A patch of exposed leucines bordered by arginines and a glutamate asks two things of a binder. It has to cover the greasy side chains closely, and it has to give the charged ones either a partner or continued access to water. That is the problem posed by this site on a STAS domain-containing protein from Streptomyces.

The target sequence: MSSGRGGGLVCVEDTEPIVLRVGGLVEPADAPRLCAELTALLDGAAPGAPAVVDADALVRPGLAAVEALARLRLTAHRLGHPLTVRNAPPDLRALLALLGLADRLLSPPGAPGGRTAGTSASRPGTT

The starting design, a helical minibinder of 86 residues: NLSEEEKKEKKREIYRLIYYLFHIKSEEEGESPKELRNALKKIKENINFSEFDEEFEEFIDEMIEKIKSKEELEELMKEVEKALKQ

Backbone model:
Amino acid sequence: MSSGRGGGLVCVEDTEPIVLRVGGLVEPADAPRLCAELTALLDGAAPGAPAVVDADALVRPGLAAVEALARLRLTAHRLGHPLTVRNAPPDLRALLALLGLADRLLSPPGAPGGRTAGTSASRPGTT
Amino acid sequence: NLSEEEKKEKKREIYRLIYYLFHIKSEEEGESPKELRNALKKIKENINFSEFDEEFEEFIDEMIEKIKSKEELEELMKEVEKALKQ
Repeated sequence: MSSGRGGGLVCVEDTEPIVLRVGGLVEPADAPRLCAELTALLDGAAPGAPAVVDADALVRPGLAAVEALARLRLTAHRLGHPLTVRNAPPDLRALLALLGLADRLLSPPGAPGGRTAGTSASRPGTT
Repeated sequence: NLSEEEKKEKKREIYRLIYYLFHIKSEEEGESPKELRNALKKIKENINFSEFDEEFEEFIDEMIEKIKSKEELEELMKEVEKALKQ
């Protein structure tokens, strides 16, 4: 990004973020699995590629969801990848703000509407 | 109504949240003891202590009280890390 030579040595591509979709009711046991899934996705990604957790489908997020998100961010950070959360439901945003994590984890207001349509199709009976 | 094992696991969940909260805040900006103490107070407000023994609430209060300086913060985080590794 900061190589300022004019030329095609650096492809200025908007590297598509690595997206992990998290939905449903997150329980304490889910955090290790989610981190393993994120790690597997990042293992195949370019170094430093941004990661995004799509939280659109979370249901009644509580402290377990906050822990999972915090753990995911730290996991990505230690692997050298920035991570943010997008499409957080109002309850999650309120809880993150209460804990002082909103500015660190959430996308700014007006974040690009890049939600993946697939998560809304996930129903208990389809898996 | 929680069993002793359920209480223990929920306590570990809270310890993990504190661990990750501290590391997020410190790795990105360097966190003051005051801000972490305020975050711990907010975590405490979200804990339903009626499901735990009184010793757990006393422990959380002790942690909040211990965070008065950078040295006590560092000691607290070492204790949290030790508890999580076991």

Every structure and every shift in binding described here is computed, and none has been measured. Each mutant is made from the best design so far, called the baseline, and changes are always to the binder.

The first mutant has leucine in place of Glu28, a loop residue that forms a salt bridge with the target's Arg73, and aspartate in place of Lys42, which lies against target Leu98 and Leu99. Carrying both, the complex is predicted to be less stable than the baseline. No reliable pose emerges, though losing a charge pair and setting a carboxylate beside leucines are both plausible costs.

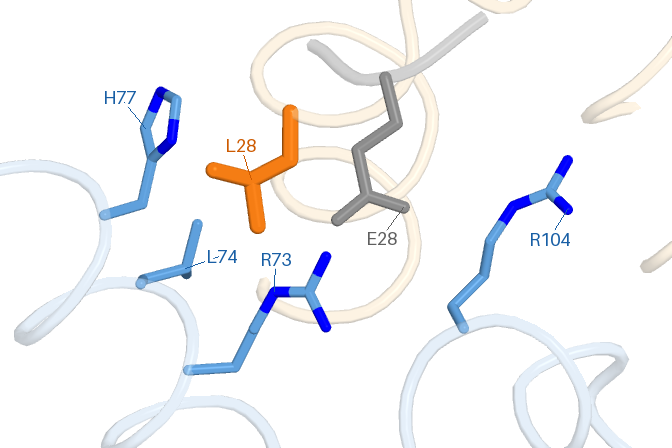
Leucine in place of Glu28 near target Arg73 and Arg104, with the old side chain gray, the new one orange and target residues blue. Dashes in these pictures mark polar contacts in a single prediction; a bond that most other predictions lack is treated as absent in the text.

Next come valine in place of Leu17, which touches target Leu63 and Val66 from the first helix, and asparagine in place of Lys42, on the second helix. The pair is predicted to benefit binding and joins the baseline. Val17 meets target Leu63, Glu67 and Leu99, while Asn42 hydrogen-bonds to the backbone of target Leu98. Binder Glu27 and Ala39 also gain contacts. A neutral amide may suit the edge of the leucine patch, although either change could be responsible.

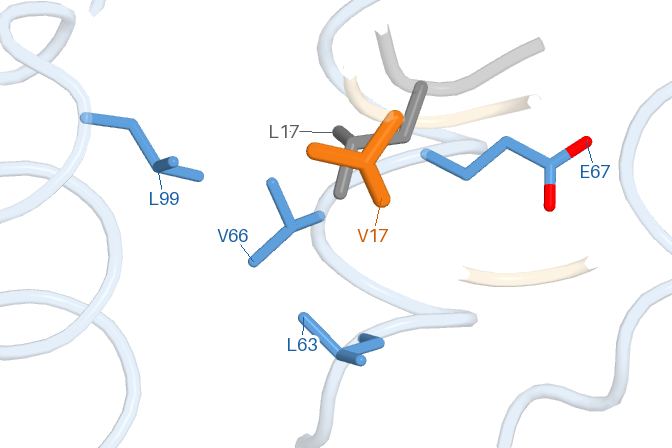
Valine in place of Leu17, with target Leu63, Val66, Glu67 and Leu99.

Asparagine in place of Glu9, which grazes target Pro28, is paired with leucine in place of Asn42, the partner of that backbone. This mutant shows sharply reduced predicted binding. Its pose is uncertain, but a leucine side chain cannot supply the hydrogen bond, which may be part of the cost.

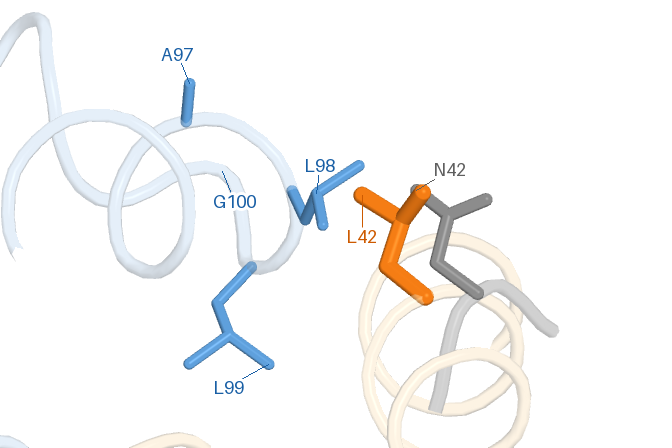
Leucine in place of Asn42, beside target Leu98 and Leu99.

Another mutant puts phenylalanine in place of Leu21, which rests on target Leu99 and Leu101, and asparagine in place of Glu28, now touching target Arg73 and His77. Of the two designs, the better predicted binder is by far the baseline. With no dependable structure to inspect, crowding by the ring and loss of the loop's negative charge remain guesses.

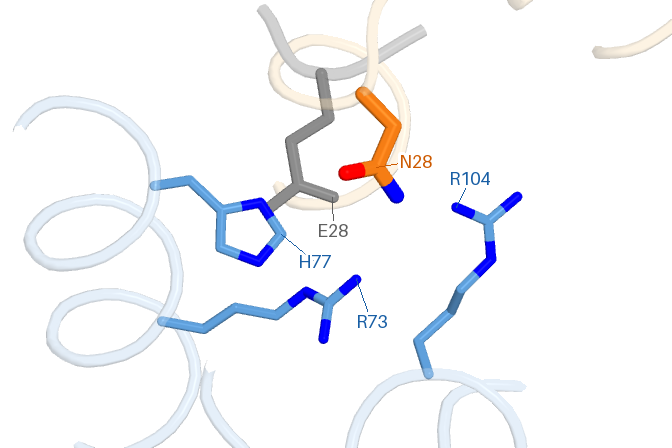
Asparagine in place of Glu28, with target Arg73, His77 and Arg104.

Now take valine in place of Ile24, which contacts target Ala70, Arg73, Leu74 and Leu101, and phenylalanine in place of Lys25, which sits close to target Arg104. With these changes the modelled complex appears far more stable, and both are kept. Val24 retains target Ala70 and Arg73, and Phe25 lies against target Gly100 and Arg104. Trading repulsion between positive charges for a ring that can pack against arginine is an attractive explanation, though the valine's share cannot be separated.

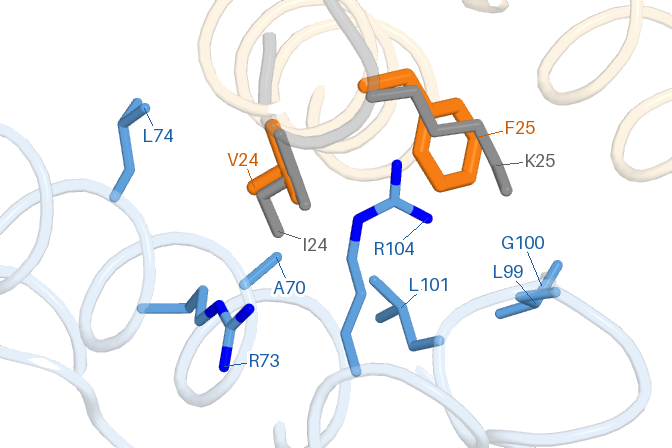
Valine in place of Ile24 and phenylalanine in place of Lys25, with target Ala70, Arg73, Gly100 and Arg104.

Methionine goes in place of Ile14, which only brushes target Leu63, and valine in place of Leu21, against target Leu99 and Leu101. Together they appear inconsequential for predicted binding, so the baseline stays. Met14 reaches Leu63 more fully. Val21 keeps only Leu101, but binder Val17 picks up Leu99, perhaps compensating for the shorter side chain.

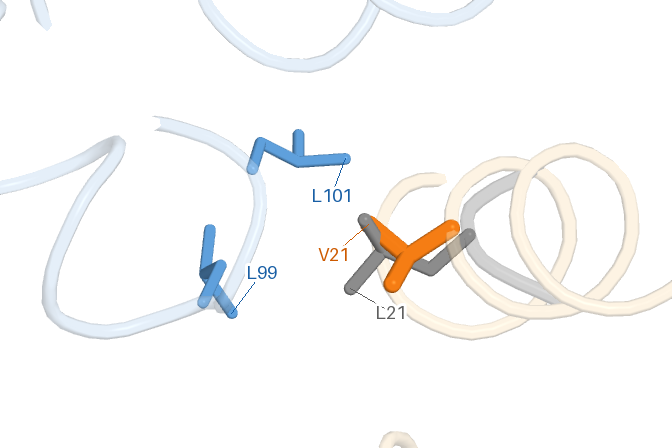
Valine in place of Leu21, beside target Leu99 and Leu101.

Leucine in place of Val17, which touches target Leu63 and Glu67, comes with valine in place of Ile47, at the fringe of Leu63. Predicted binding is essentially unchanged, and neither is adopted. Leu17 exchanges target Leu63 for Leu99, and Val47 makes no lasting contact. That leucine can return so quietly hints that Asn42 mattered more in the earlier pair.

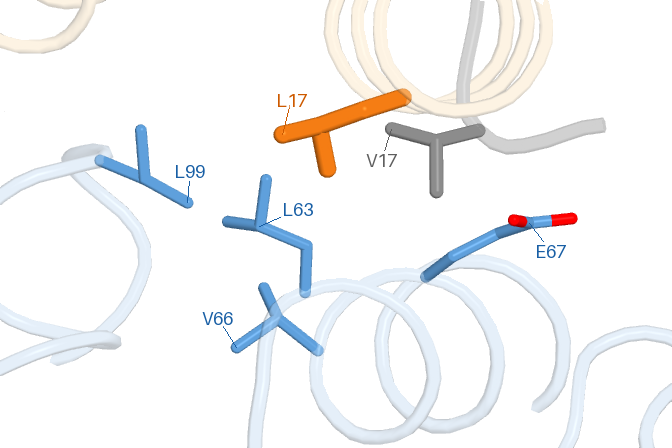
Leucine in place of Val17, with target Leu63, Glu67 and Leu99.

The next mutant has isoleucine in place of Arg16 and methionine in place of Glu35, residues that form salt bridges with target Glu67 and Arg104, respectively. Between mutant and baseline, the prediction strongly favors the baseline. Ile16 still touches Glu67, and Met35 hardly reaches Arg104. Nonpolar contact seems a poor substitute for these charge pairs.

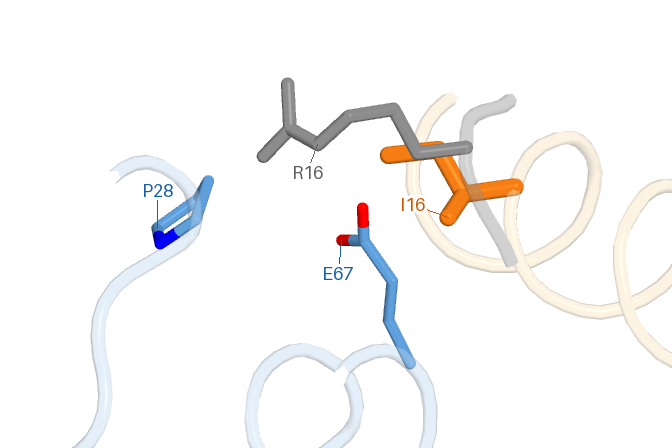
Isoleucine in place of Arg16, with target Pro28 and Glu67.

Valine in place of Glu9, on the margin of target Pro28, accompanies glycine in place of Ala39, which sits against target Leu99. The resulting complex is predicted to be less stable. Val9 has no steady partner, and Gly39 only skims target Leu98 and Leu99. Glycine removes a packing methyl group and tends to loosen helices, either of which could contribute.

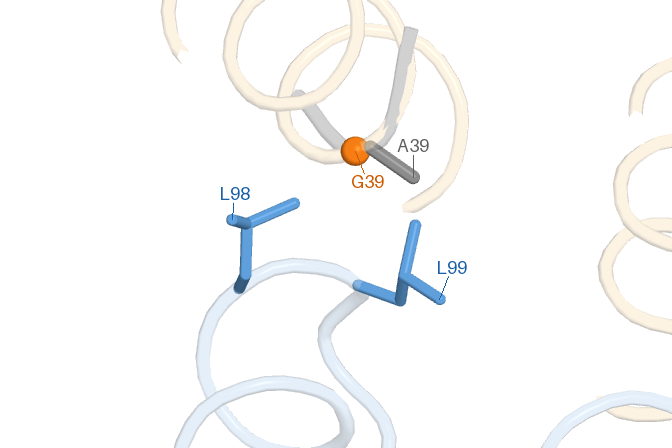
Glycine in place of Ala39, beside target Leu98 and Leu99.

Serine in place of the same peripheral Glu9 is combined with tyrosine in place of Leu21, the neighbor of target Leu99 and Leu101. The combination appears highly detrimental to computed binding. Ser9 makes no regular contact, Tyr21 keeps only Leu101, and binder Phe25, Glu27 and Ala39 all lose contacts. A ring at position 21 may wedge the surfaces apart, which would fit the phenylalanine mutant too, although Glu9 has never been changed alone.

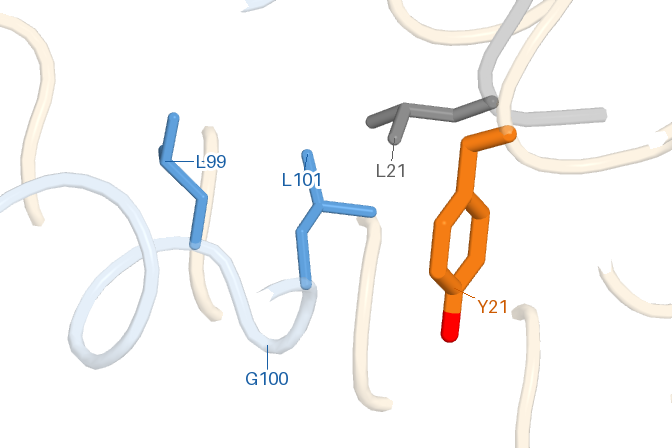
Tyrosine in place of Leu21, with target Leu99, Gly100 and Leu101.

Leucine then goes in place of Glu35, the salt-bridge partner of target Arg104, and valine in place of Ile43, which leans on target Leu99. The mutant shows reduced binding in the prediction. Both new side chains make only glancing contact with those residues, suggesting a cost from lost charge pairing, looser packing or both.

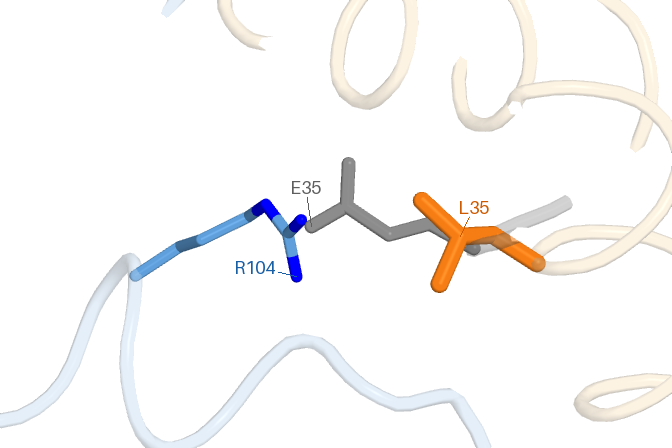
Leucine in place of Glu35, beside target Arg104.

Consider leucine in place of Phe25, which covers target Gly100 and Arg104, with histidine in place of Glu35, which pairs with that same arginine. Of the two designs, the baseline is expected to bind much better. Leu25 keeps Arg104 but misses Gly100, His35 scarcely meets Arg104, and binder Leu21 loses target Leu99. The arginine may be best served by a flat ring and a full negative charge together.

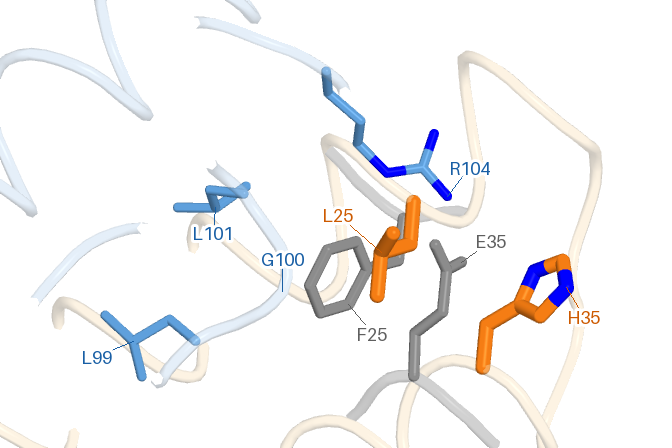
Leucine in place of Phe25 and histidine in place of Glu35, with target Gly100 and Arg104.

Methionine in place of Val17, next to target Leu63 and Glu67, is tried with phenylalanine in place of Val24, next to target Ala70 and Arg73. Carrying these, the modelled complex appears far less stable. Met17 touches target Leu63 and Leu99, while Phe24 leaves Ala70 and reaches target Leu101, Arg104 and Leu105. Wider contact need not mean a better fit, and the ring may be too bulky for the spot that valine fills.

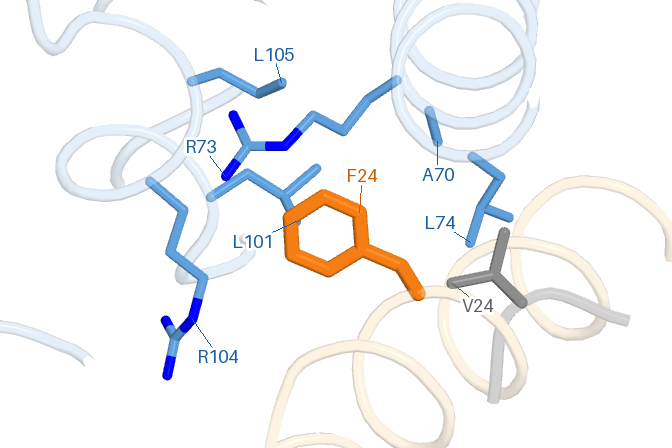
Phenylalanine in place of Val24, with target Ala70, Arg73, Leu101, Arg104 and Leu105.

Threonine in place of Arg16, which pairs with target Glu67, arrives with tyrosine in place of Ile43, which contacts target Leu99. These changes are predicted to be very detrimental to binding. The binder cannot be placed with confidence, so contacts offer no explanation, but the result echoes the earlier mutant lacking Arg16.

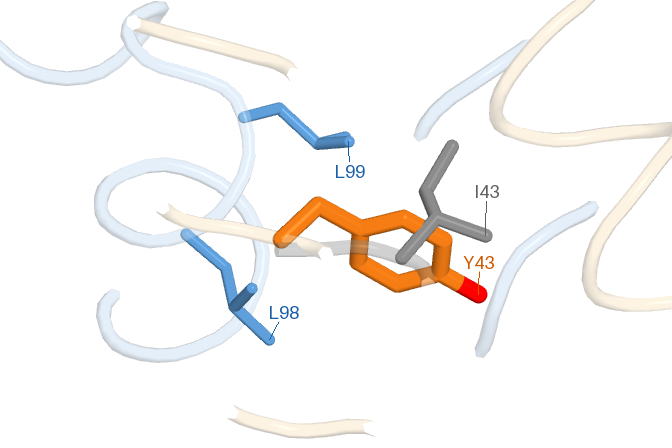
Tyrosine in place of Ile43, beside target Leu98 and Leu99.

Next are asparagine in place of Val17, against target Leu63 and Glu67, and tyrosine in place of Phe25, against target Gly100 and Arg104. This mutant shows weaker predicted binding. Both new residues hydrogen-bond to the target backbone, Asn17 at Leu63 and Tyr25 at Leu99, and the ring loses Gly100. Polar groups must shed water to enter an interface, and these bonds may not repay that cost.

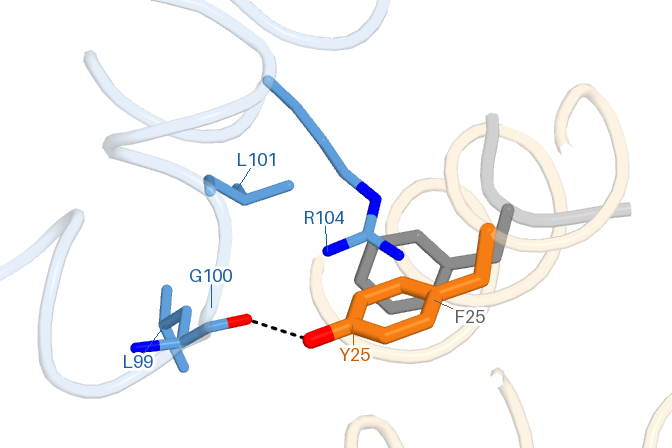
Tyrosine in place of Phe25, with target Leu99, Gly100 and Arg104.

Aspartate goes in place of Glu28, which by now bridges target Arg73 and Arg104, and methionine in place of Asn46, which touches target Leu98. Of the two designs, the better predicted binder is the mutant, and it becomes the baseline. Asp28 keeps both salt bridges, Met46 settles against target Leu63 and Leu95, and binder Glu27 gains a salt bridge to target Arg73 while losing one to Arg78. Added nonpolar cover, rearranged charge pairs or both could explain the gain.

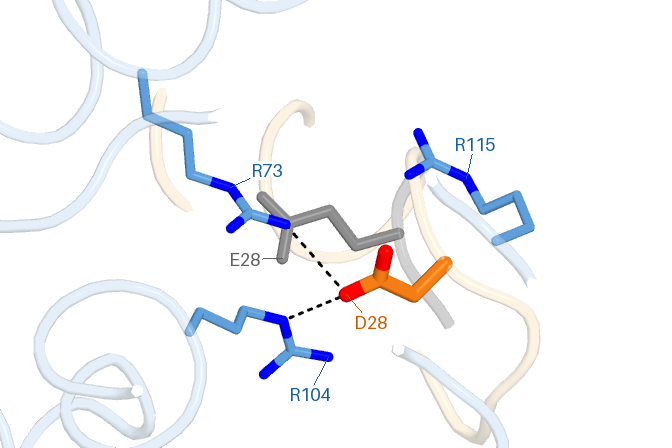
Aspartate in place of Glu28, with target Arg73, Arg104 and Arg115 and the old binder overlaid on the new pose.

Phenylalanine in place of Val17, which rests on target Leu63, is paired with valine in place of Glu27, which makes polar contacts with target Arg73, His77 and Arg115. With both, the complex is computed to be less stable. Phe17 spreads onto target Val66, Glu67 and Leu99. Val27 still touches target Leu74 and His77 but loses the salt bridge and hydrogen bonds, a plausible source of the decline.

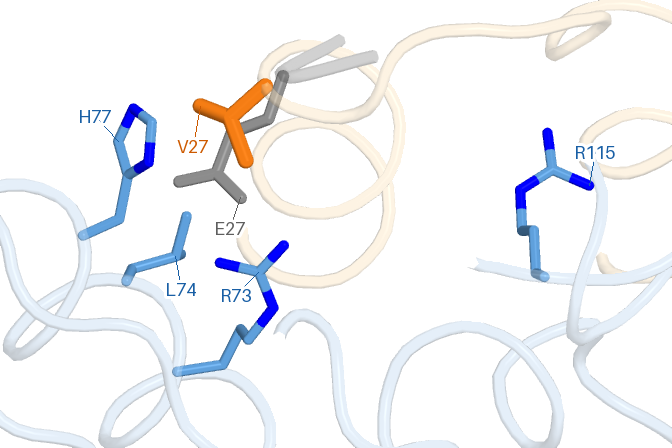
Valine in place of Glu27, with target Arg73, Leu74, His77 and Arg115.

Leucine in place of Tyr15 and asparagine in place of Ser32 alter residues with no consistent target contact. They appear inconsequential for predicted binding, and the baseline stands. Neither new side chain engages the target, which probably explains the indifference.

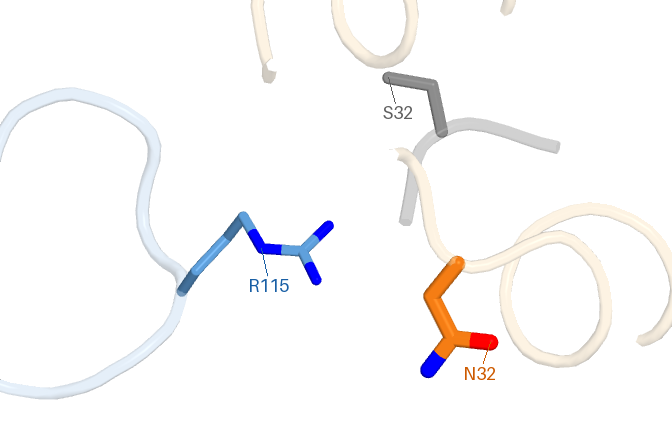
Asparagine in place of Ser32, with target Arg115 and the old binder overlaid on the new pose.

The best design overall carries Val17, Val24, Phe25, Asp28, Asn42 and Met46. It has a confidently modelled interface and is predicted to bind far better than the starting design.

Its sequence: NLSEEEKKEKKREIYRVIYYLFHVFSEDEGESPKELRNALKNIKEMINFSEFDEEFEEFIDEMIEKIKSKEELEELMKEVEKALKQ

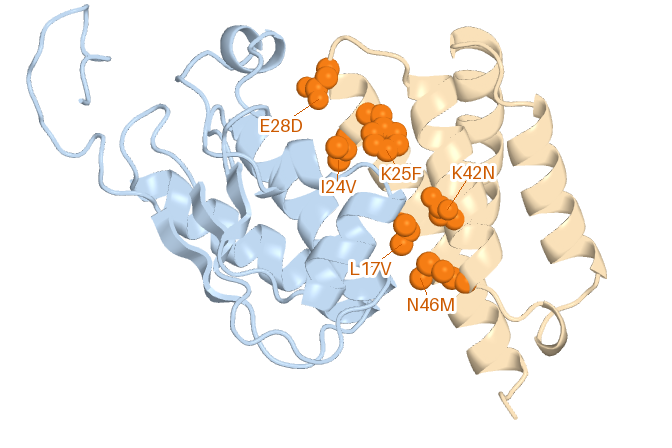
The whole final complex, with the target pale blue, the binder pale orange and side chains that differ from the start as orange spheres.

For this target, the predictions favor modest aliphatic side chains over the leucine patch. On the binder's first helix, Val17, Leu21 and Val24 cover target Leu63, Ala70, Leu74 and Leu101, and leucine at 17 or valine at 21 seems tolerated. On the second, Ala39 and Ile43 cover target Leu99, Met46 reaches target Leu63 and Leu95, and Asn42 offers a neutral amide to the backbone of target Leu98.

Around that patch, they favor complementary charge: binder Arg16 for target Glu67, and acids at binder positions 27, 28 and 35 for target Arg73 and Arg104, with phenylalanine at 25 lying against Arg104. They disfavor mutants that neutralize those charges, put aromatic rings at 17, 21, 24 or 43, trim 39 or 43, or add polar groups at 17 and 25. Because the changes came in pairs, these preferences are firmest where several mutants agree, as they do for keeping the acids at 28 and 35.